# Fitting a nanobody to a lasso peptide biosynthesis B2 protein

The chemical problem at this site is that charged and nonpolar groups sit close together. A binder has to cover hydrophobic surface without stranding a neighbouring charge away from water. The target is the lasso peptide biosynthesis B2 protein from *Sphingomicrobium*, possibly just one domain of it, and the binder is a 113-residue nanobody.

Target sequence: MSKRPGPLLLAETFGDLVAASLALRLRSFEAIVSGRDAPANLPQVAPHDAVMLERALKAWNRRLPWRTLCFEQGLAAERWLRRRGLASRLHYGAAGRGEGPVAHVWVTSGTVPVVGCEQAGEFVELAQFPHAEAPQSREN

Starting nanobody: QVQLQESGGGLVQPGGSLRLSCAASGTNIEYSRIGWYRQAPGKERELVASIRYDDDTKYAESVEGRFTISRDNVKNTLYLQMNSLKPEDTAMYYCRDFFHGSWGQGTQVTVSS

Predicted starting complex, target first:
Amino acid sequence: MSKRPGPLLLAETFGDLVAASLALRLRSFEAIVSGRDAPANLPQVAPHDAVMLERALKAWNRRLPWRTLCFEQGLAAERWLRRRGLASRLHYGAAGRGEGPVAHVWVTSGTVPVVGCEQAGEFVELAQFPHAEAPQSREN
Amino acid sequence: QVQLQESGGGLVQPGGSLRLSCAASGTNIEYSRIGWYRQAPGKERELVASIRYDDDTKYAESVEGRFTISRDNVKNTLYLQMNSLKPEDTAMYYCRDFFHGSWGQGTQVTVSS
């Protein structure tokens, strides 16, 4: 029923996932994201394109011989958005109070959720990249 | 601030129908996944149905074919049409915005002869 990602999008997201996986093998997640710089006033991704991007990234997660986790998915989405001059913000949070923290990464483009956002409400946001103050209200 | 207000619950006979509403503010339900959960006494809260921008809908197996989720993006309101209700559908029904993790206060649905 829903449209499938096209071949170009699949090819681009494959490259983005490979680059994200390689970066994480060579550097810590914190080192990768702490140097983020983004021009102000970039347009947000169209909601349809965000859905297709998410589908493409998740399709690769099921097919690649290595696991692509939320960190790789988030970095890949960010790379795709930045390459197109679109707004991107990577969010990092934790959950699992009383069992120890579980980390999660999700990406938005302005007000449009891109990847990882369906789980975001289960996590306390600790940081955003490019850098911003952590939202205090999510800790309650 | 995200606020979700459910309405439309009540007492109905088996085989009857109800339509639940969830008026949302502080979130744009068009861009988020939003849905309905229910909790029967002594049971855990369970997903009933959810919907996203591209009309990607998900239904619990126990309600598929009987319940229909829909939304009105102008009114920022989520709906659940419940047909062919069974006593097993008796529960408190909650609206949830998955992106913000917000819940409504719930509306009671009771199916009894």

All structures and binding effects here are computed, and would need confirming by experiment. Numbering is sequential along each chain rather than following an antibody scheme, and mutations are always in the binder. Each mutant is built on and compared with the reference, meaning the best design so far. Initially that is the starting nanobody, which has no reliable modelled pose.

## 1. Tyr53→Leu + Phe99→Tyr

With Tyr53→Leu + Phe99→Tyr, predicted target binding is enhanced, and this mutant becomes the reference. A defined pose appears. Leu53 in CDR2 rests on target Pro47 and Val51, a natural match of aliphatic surfaces. Tyr99 in CDR3 lies against target Cys117 and Ala120 and forms a backbone-to-backbone hydrogen bond with Gly121. Since the mutations arrive together, neither can take the credit alone.

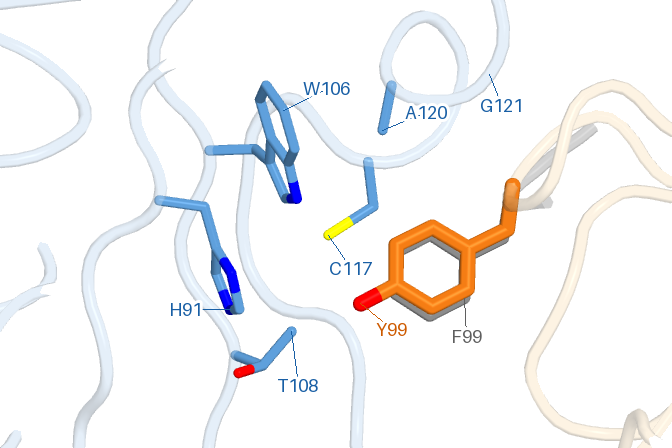
Phe99→Tyr near target Trp106, Cys117, Ala120 and Gly121, with the old side chain gray, the new one orange and target residues blue. Dashes in these pictures mark polar contacts in a single prediction; some don't hold up in repeat predictions, and the text doesn't count them.

## 2. Leu53→Asn + Phe98→Glu

Leu53→Asn + Phe98→Glu, spanning CDR2 and CDR3, greatly weakens predicted binding, and the pose becomes uncertain. Asn puts a polar amide where Leu covered target Pro47 and Val51. Phe98 made a backbone hydrogen bond with target Gly121. Glu could in principle keep that bond, but it brings negative charge toward an acidic stretch of the target. Either change could be responsible.

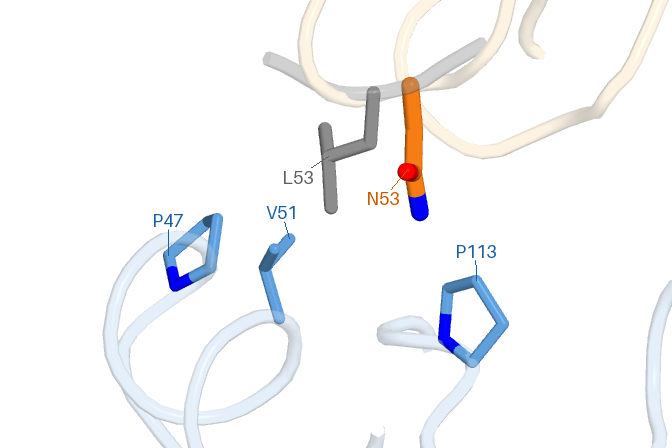
Leu53→Asn, laid onto the reference pose, with target Pro47, Val51 and Pro113.

## 3. Ser32→Tyr + Leu53→Tyr

Introducing Ser32→Tyr + Leu53→Tyr leaves predicted affinity about the same, so the reference stands. Ser32 in CDR1 had no consistent partner, whereas Tyr32 hydrogen-bonds to the target's Thr111 backbone and leans on Pro113. Tyr53 keeps target Pro47 but gives up Val51. Elsewhere, binder Asp54 pairs with target Arg55, and binder Tyr99 reaches target Trp106. Gains and losses may cancel, and extra contacts evidently need not improve the prediction.

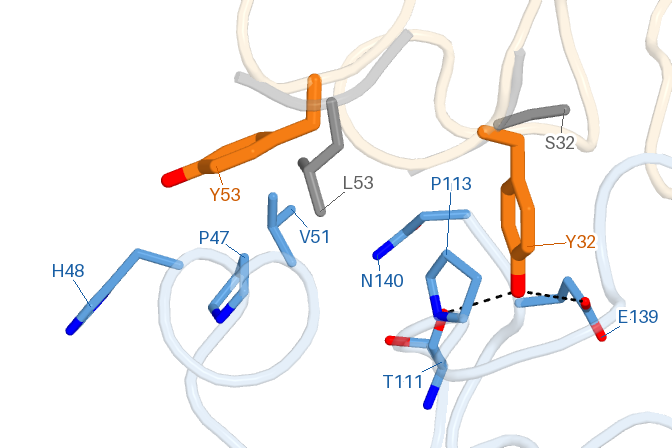
Ser32→Tyr + Leu53→Tyr with target Pro47, Val51, Thr111 and Pro113.

## 4. Tyr99→Phe + His100→Tyr

Tyr99→Phe + His100→Tyr sharply weakens predicted binding, leaving no dependable pose. Position 99, which lay on target Cys117 and Ala120, keeps its ring but loses its hydroxyl. His100 only grazed target Gly121 and becomes a larger aromatic. The extra bulk might disturb CDR3, but this pair cannot separate that from the missing hydroxyl.

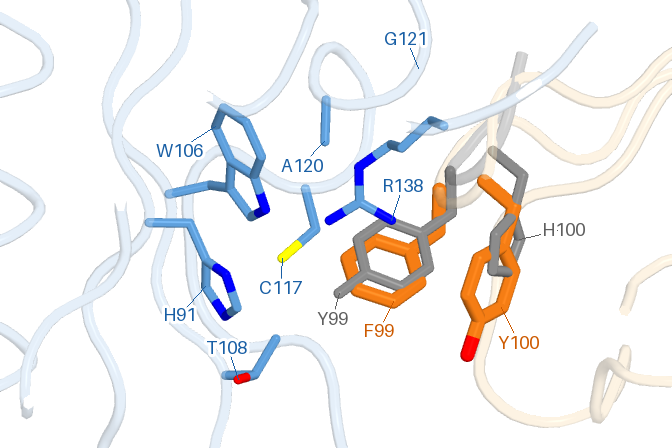
Tyr99→Phe + His100→Tyr with target Trp106, Cys117, Ala120, Gly121 and Arg138.

## 5. Tyr31→Trp + Arg52→Gln

The variant Tyr31→Trp + Arg52→Gln gives a large predicted affinity loss and no settled pose. Tyr31 in CDR1 sat against target Pro47 and Thr111, where an indole may not fit. Arg52 in CDR2 formed salt bridges with target Glu54 and Glu118, despite the like charge of target Arg55 nearby. Neutral Gln avoids that repulsion but forfeits both ion pairs.

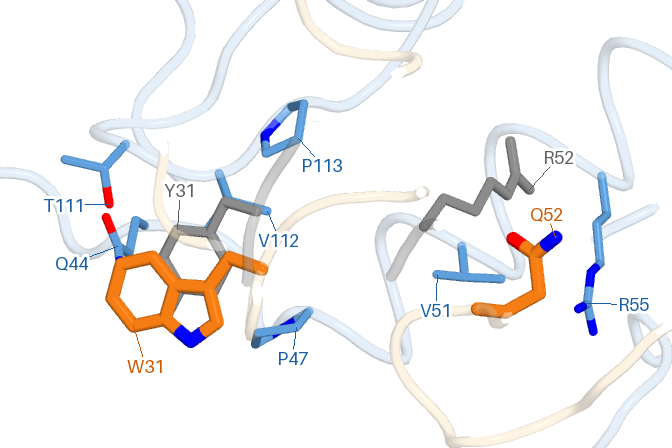
Tyr31→Trp + Arg52→Gln with target Pro47, Val51, Arg55 and Thr111.

## 6. Asp54→Met + Arg96→Asn

In the Asp54→Met + Arg96→Asn mutant, predicted target binding is greatly diminished and the placement becomes unreliable. Binder Asp54 only brushed target His48 and Val51, and binder Arg96 was marginally in touch with target Glu122. Such light contacts do not explain the result. Loop shape or longer-range electrostatics may be involved.

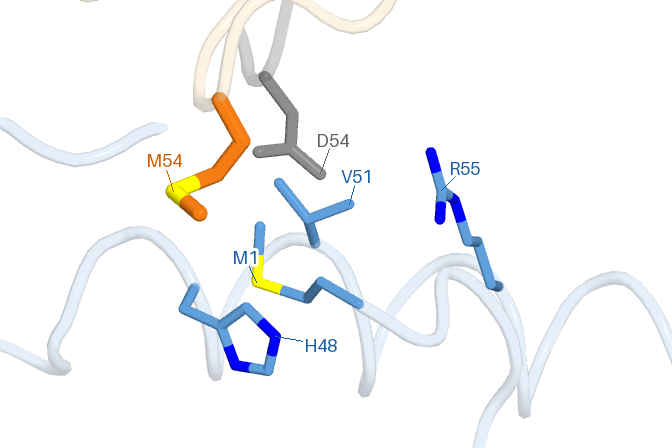
Asp54→Met with target His48, Val51 and Arg55.

## 7. Ser32→His

The CDR1 mutation Ser32→His greatly strengthens predicted binding and is carried into the new reference. Where Ser had no steady partner, the longer imidazole side chain can reach further, and His32 hydrogen-bonds to the backbone of target Asn140. Binder Tyr31 also gains target Val112, and binder Tyr99 gains target Trp106. The mutation clearly owns the improvement, though the cause may be better seating of both loops as much as one bond to a chain end.

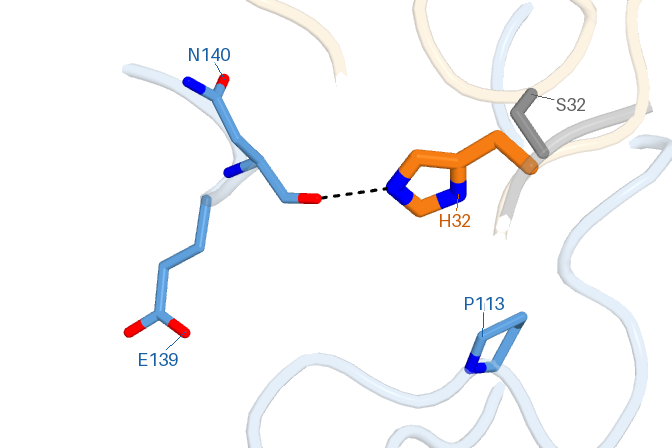
Ser32→His with target Pro113, Glu139 and Asn140.

## 8. Arg52→Thr

Introducing Arg52→Thr lowers predicted affinity drastically, and no clear pose survives. Thr is short and neutral, so it cannot replace the salt bridges from Arg52 to target Glu54 and Glu118. With nothing else changed, this is good evidence that those carboxylates favor a long, positively charged partner.

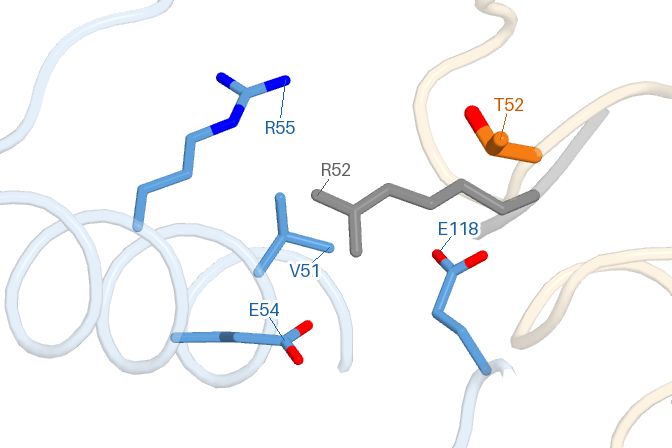
Arg52→Thr with target Val51, Glu54, Arg55 and Glu118.

## 9. Tyr99→Lys

Tyr99→Lys weakens predicted binding severely, with the pose left undefined. Tyr99 was nestled against target Trp106, Cys117, Ala120 and Arg138, its backbone bonded to Gly121. Lys exchanges a broad, rigid ring for a flexible chain with a charged tip. That probably suits this largely nonpolar patch poorly, particularly with a target arginine alongside.

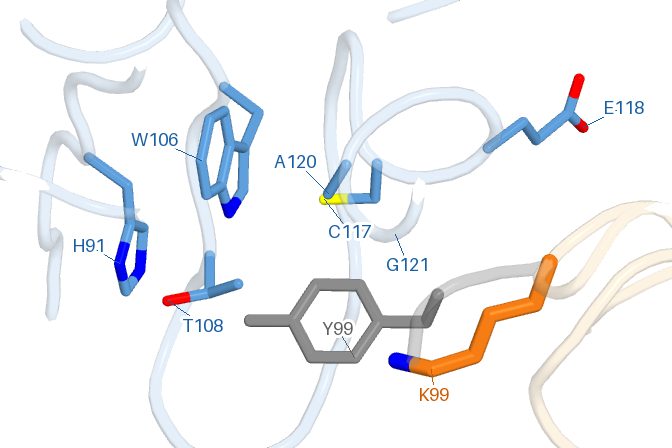
Tyr99→Lys with target Trp106, Cys117, Glu118, Ala120 and Gly121.

## 10. Gly26→Asp

The variant Gly26→Asp shows a predicted affinity loss. This CDR1 position only skims target Asn140, before and after, so the contacts offer no explanation. Possibly the loop benefits from glycine's backbone freedom, or a carboxylate is unwelcome near the target's acidic tail.

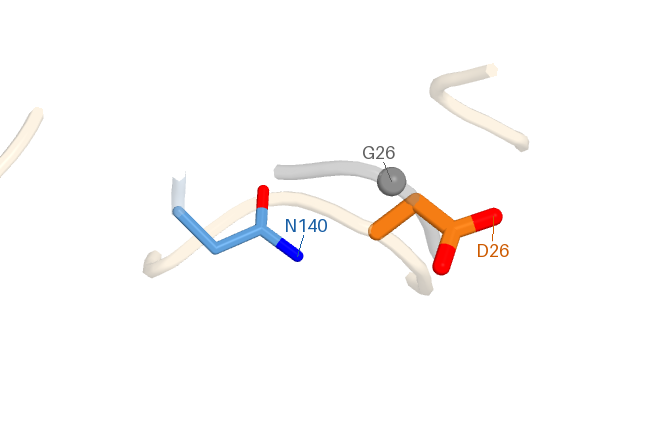
Gly26→Asp beside target Asn140.

## 11. Arg96→Gly + Tyr99→Arg

With Arg96→Gly + Tyr99→Arg, predicted target binding is heavily diminished and no trustworthy pose remains. As with Lys, a cation replaces the ring that lay on target Trp106, Cys117 and Ala120. Gly96 also removes a charge near target Glu122 and may loosen CDR3. The change at 99 could be enough, so this says little about Arg96 itself.

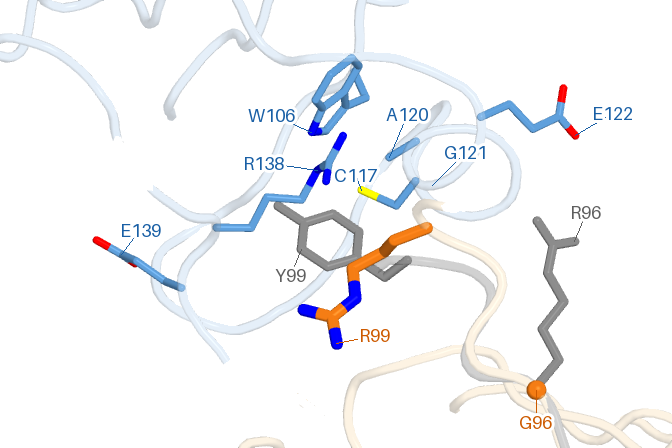
Arg96→Gly + Tyr99→Arg, laid onto the reference pose, with target Trp106, Cys117, Ala120 and Glu122.

## 12. His100→Arg

The CDR3 mutation His100→Arg weakens predicted binding by a wide margin, although a pose persists. His100 lightly touched target Gly121, Arg138, Glu139 and Asn140, while Arg100 retains only the touch on Gly121. Next door, binder Tyr99 loses target Trp106. A plausible reading is that the long cation, perhaps repelled by target Arg138, shifts the loop and unseats its neighbour.

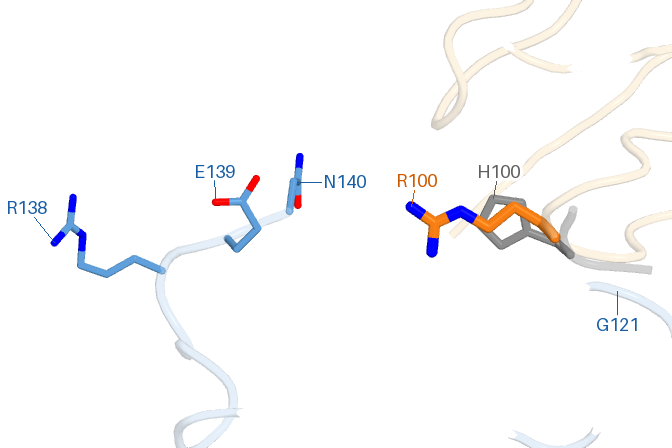
His100→Arg with target Gly121, Arg138, Glu139 and Asn140.

## 13. His32→Tyr + Tyr99→Phe

Introducing His32→Tyr + Tyr99→Phe lowers predicted affinity. Tyr32 trades the hydrogen bond to target Asn140 for one to the Thr111 backbone and rests on Pro113, while binder Tyr31 loses target Val112 and Pro113. Phe99 keeps target Cys117, Ala120 and the Gly121 bond, but meets Thr108 instead of Trp106 and Arg138. The hydroxyl at 99 is therefore not essential for a pose in this background.

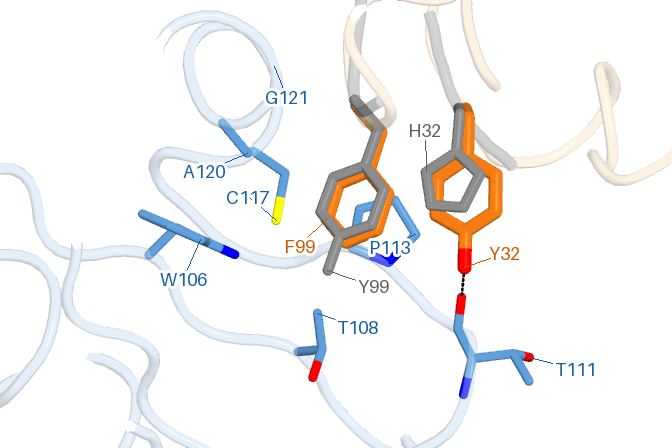
His32→Tyr + Tyr99→Phe with target Trp106, Thr108, Thr111, Pro113 and Cys117.

## 14. Arg52→Tyr + Asp56→Asn

Arg52→Tyr + Asp56→Asn weakens predicted binding dramatically, and the complex no longer has a reliable arrangement. Two complementary CDR2 charges disappear together: Arg52 paired with target Glu54 and Glu118, and Asp56 with target Arg55. The outcome matches the other neutral replacements at 52, so the importance of Asp56 remains open.

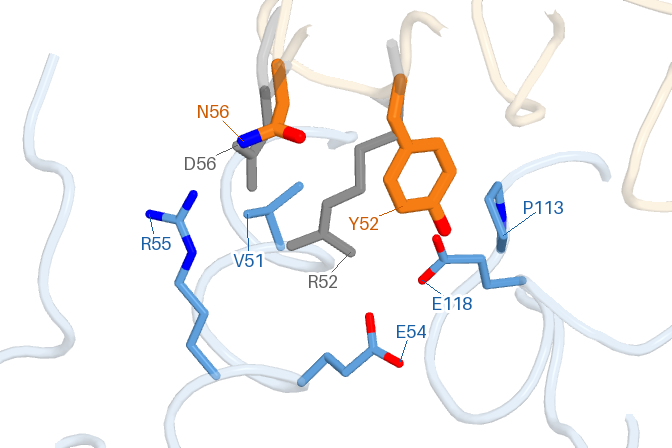
Arg52→Tyr + Asp56→Asn with target Glu54, Arg55 and Glu118.

## 15. His32→Tyr

The variant His32→Tyr gives a predicted affinity loss. Again Tyr32 bonds to the target's Thr111 backbone and covers Pro113, giving up Asn140, and again binder Tyr31 loses its hold on Pro113. The two tyrosines may be competing for one surface. Because this mutation hurts by itself, the loss in mutant 13 cannot be pinned on Phe99.

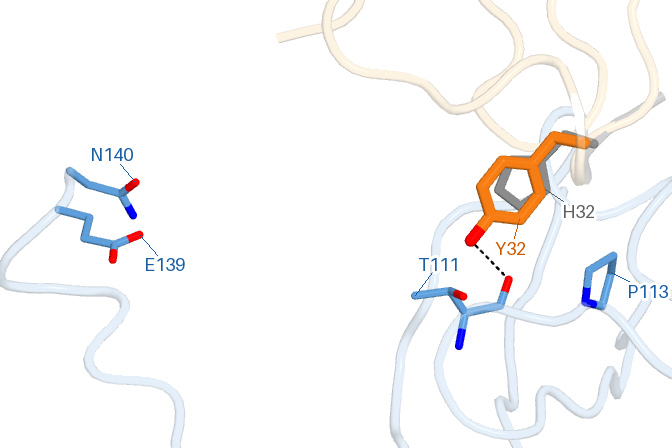
His32→Tyr with target Thr111, Pro113, Glu139 and Asn140.

## 16. Arg52→Lys + Asp54→Gly

With Arg52→Lys + Asp54→Gly, predicted target binding is enhanced, and both mutations pass into the reference. Lys52 preserves the salt bridges to target Glu54 and Glu118, which suggests that charge and reach matter more than the guanidinium group. Asp54 had been hydrogen-bonded to target His48 and pressed against Val51, whereas Gly54 only brushes Val51 and Arg55.

The contacts alone do not explain the gain. Glycine might ease the CDR2 turn or avoid burying a carboxylate beside valine, but neither mutation is tested separately.

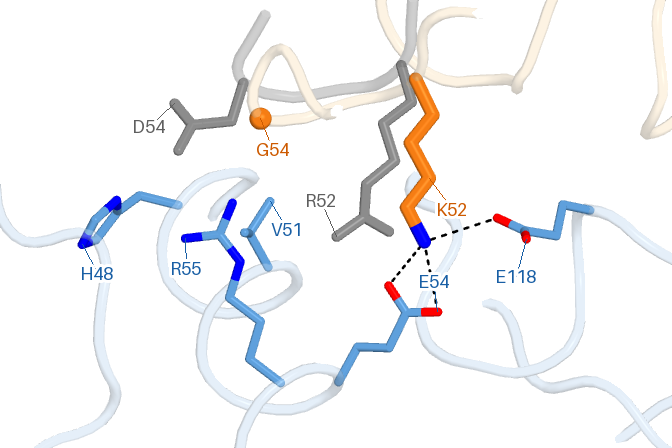
Arg52→Lys + Asp54→Gly with target His48, Val51, Glu54, Arg55 and Glu118.

## 17. Tyr31→Leu + Tyr99→Arg

Tyr31→Leu + Tyr99→Arg, in CDR1 and CDR3, greatly weakens predicted binding and leaves the pose unresolved. Tyr31 spanned target Pro47, Thr111, Val112 and Pro113, a spread that Leu may be too small to cover. Arg99 once more puts a charge on target Trp106, Cys117 and Ala120. Two aromatic contacts go at once, so their individual costs are unknown.

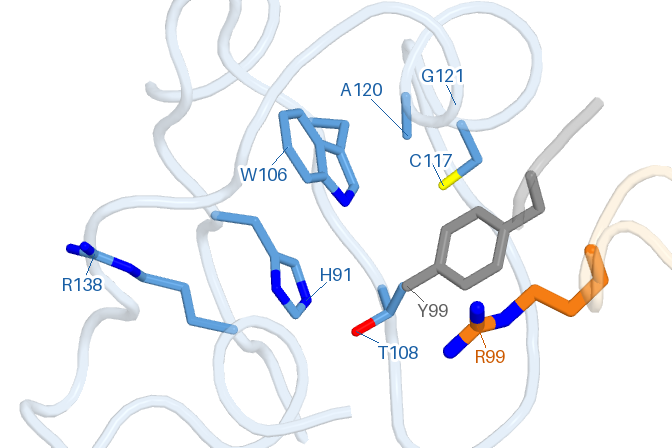
Tyr99→Arg with target Trp106, Cys117, Ala120, Gly121 and Arg138.

## 18. His32→Gln + Lys58→Asn

Introducing His32→Gln + Lys58→Asn lowers predicted affinity, so the reference is kept. In this reference, His32 no longer shows its bond to target Asn140 and merely grazes Thr111 and Pro113, as does Gln32. The clearer change is in CDR2, where Lys58 formed a salt bridge with target Glu118 and Asn58 finds no lasting partner. That is the likelier cause, though unproven. A new hydrogen bond from binder Tyr99 to target Trp106 does not compensate.

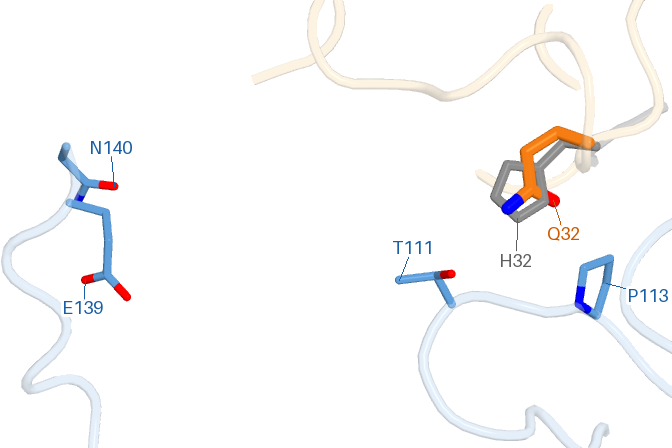
His32→Gln with target Thr111, Pro113, Glu139 and Asn140.

## What the predictions favor at this site

The best design is mutant 16, carrying Ser32→His + Arg52→Lys + Tyr53→Leu + Asp54→Gly + Phe99→Tyr. It has a confidently modelled interface and is predicted to bind far better than the start.

Final nanobody: QVQLQESGGGLVQPGGSLRLSCAASGTNIEYHRIGWYRQAPGKERELVASIKLGDDTKYAESVEGRFTISRDNVKNTLYLQMNSLKPEDTAMYYCRDFYHGSWGQGTQVTVSS

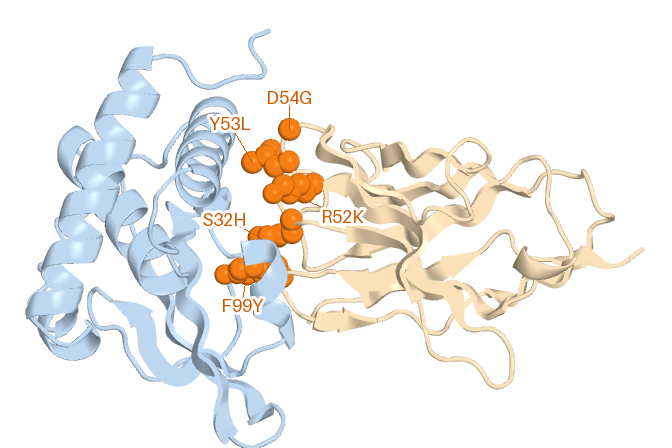
The final complex, with the target pale blue, the binder pale orange and side chains that differ from the start as orange spheres.

The predictions favor positive charge around target Glu118, which pairs with binder Arg33, Lys52 and Lys58. Position 52 also reaches target Glu54 and has the strongest evidence: Lys or Arg serves, while every mutant with a neutral residue there loses its pose.

Around those charges, they favor rings and aliphatic groups on the nonpolar patches. Binder Tyr31 covers target Pro47 and Thr111 through Pro113, and binder Leu53 covers target Pro47, Val51 and Pro113. In CDR3, Phe98 lies on target Glu118 and Tyr99 on target Trp106, Cys117 and Ala120, with both backbones hydrogen-bonded to Gly121. Position 99 appears to need an aromatic side chain. At binder position 32, His is preferred to Ser or Tyr despite its light final contacts, and Gly suits 54, at least alongside Lys52.

In the binder, the predictions argue against neutralizing 52, placing a cation at 99, or using Arg at 100 or Asp at 26. Lightly contacting positions deserve caution too, since changing them can cost as much as removing a visible anchor.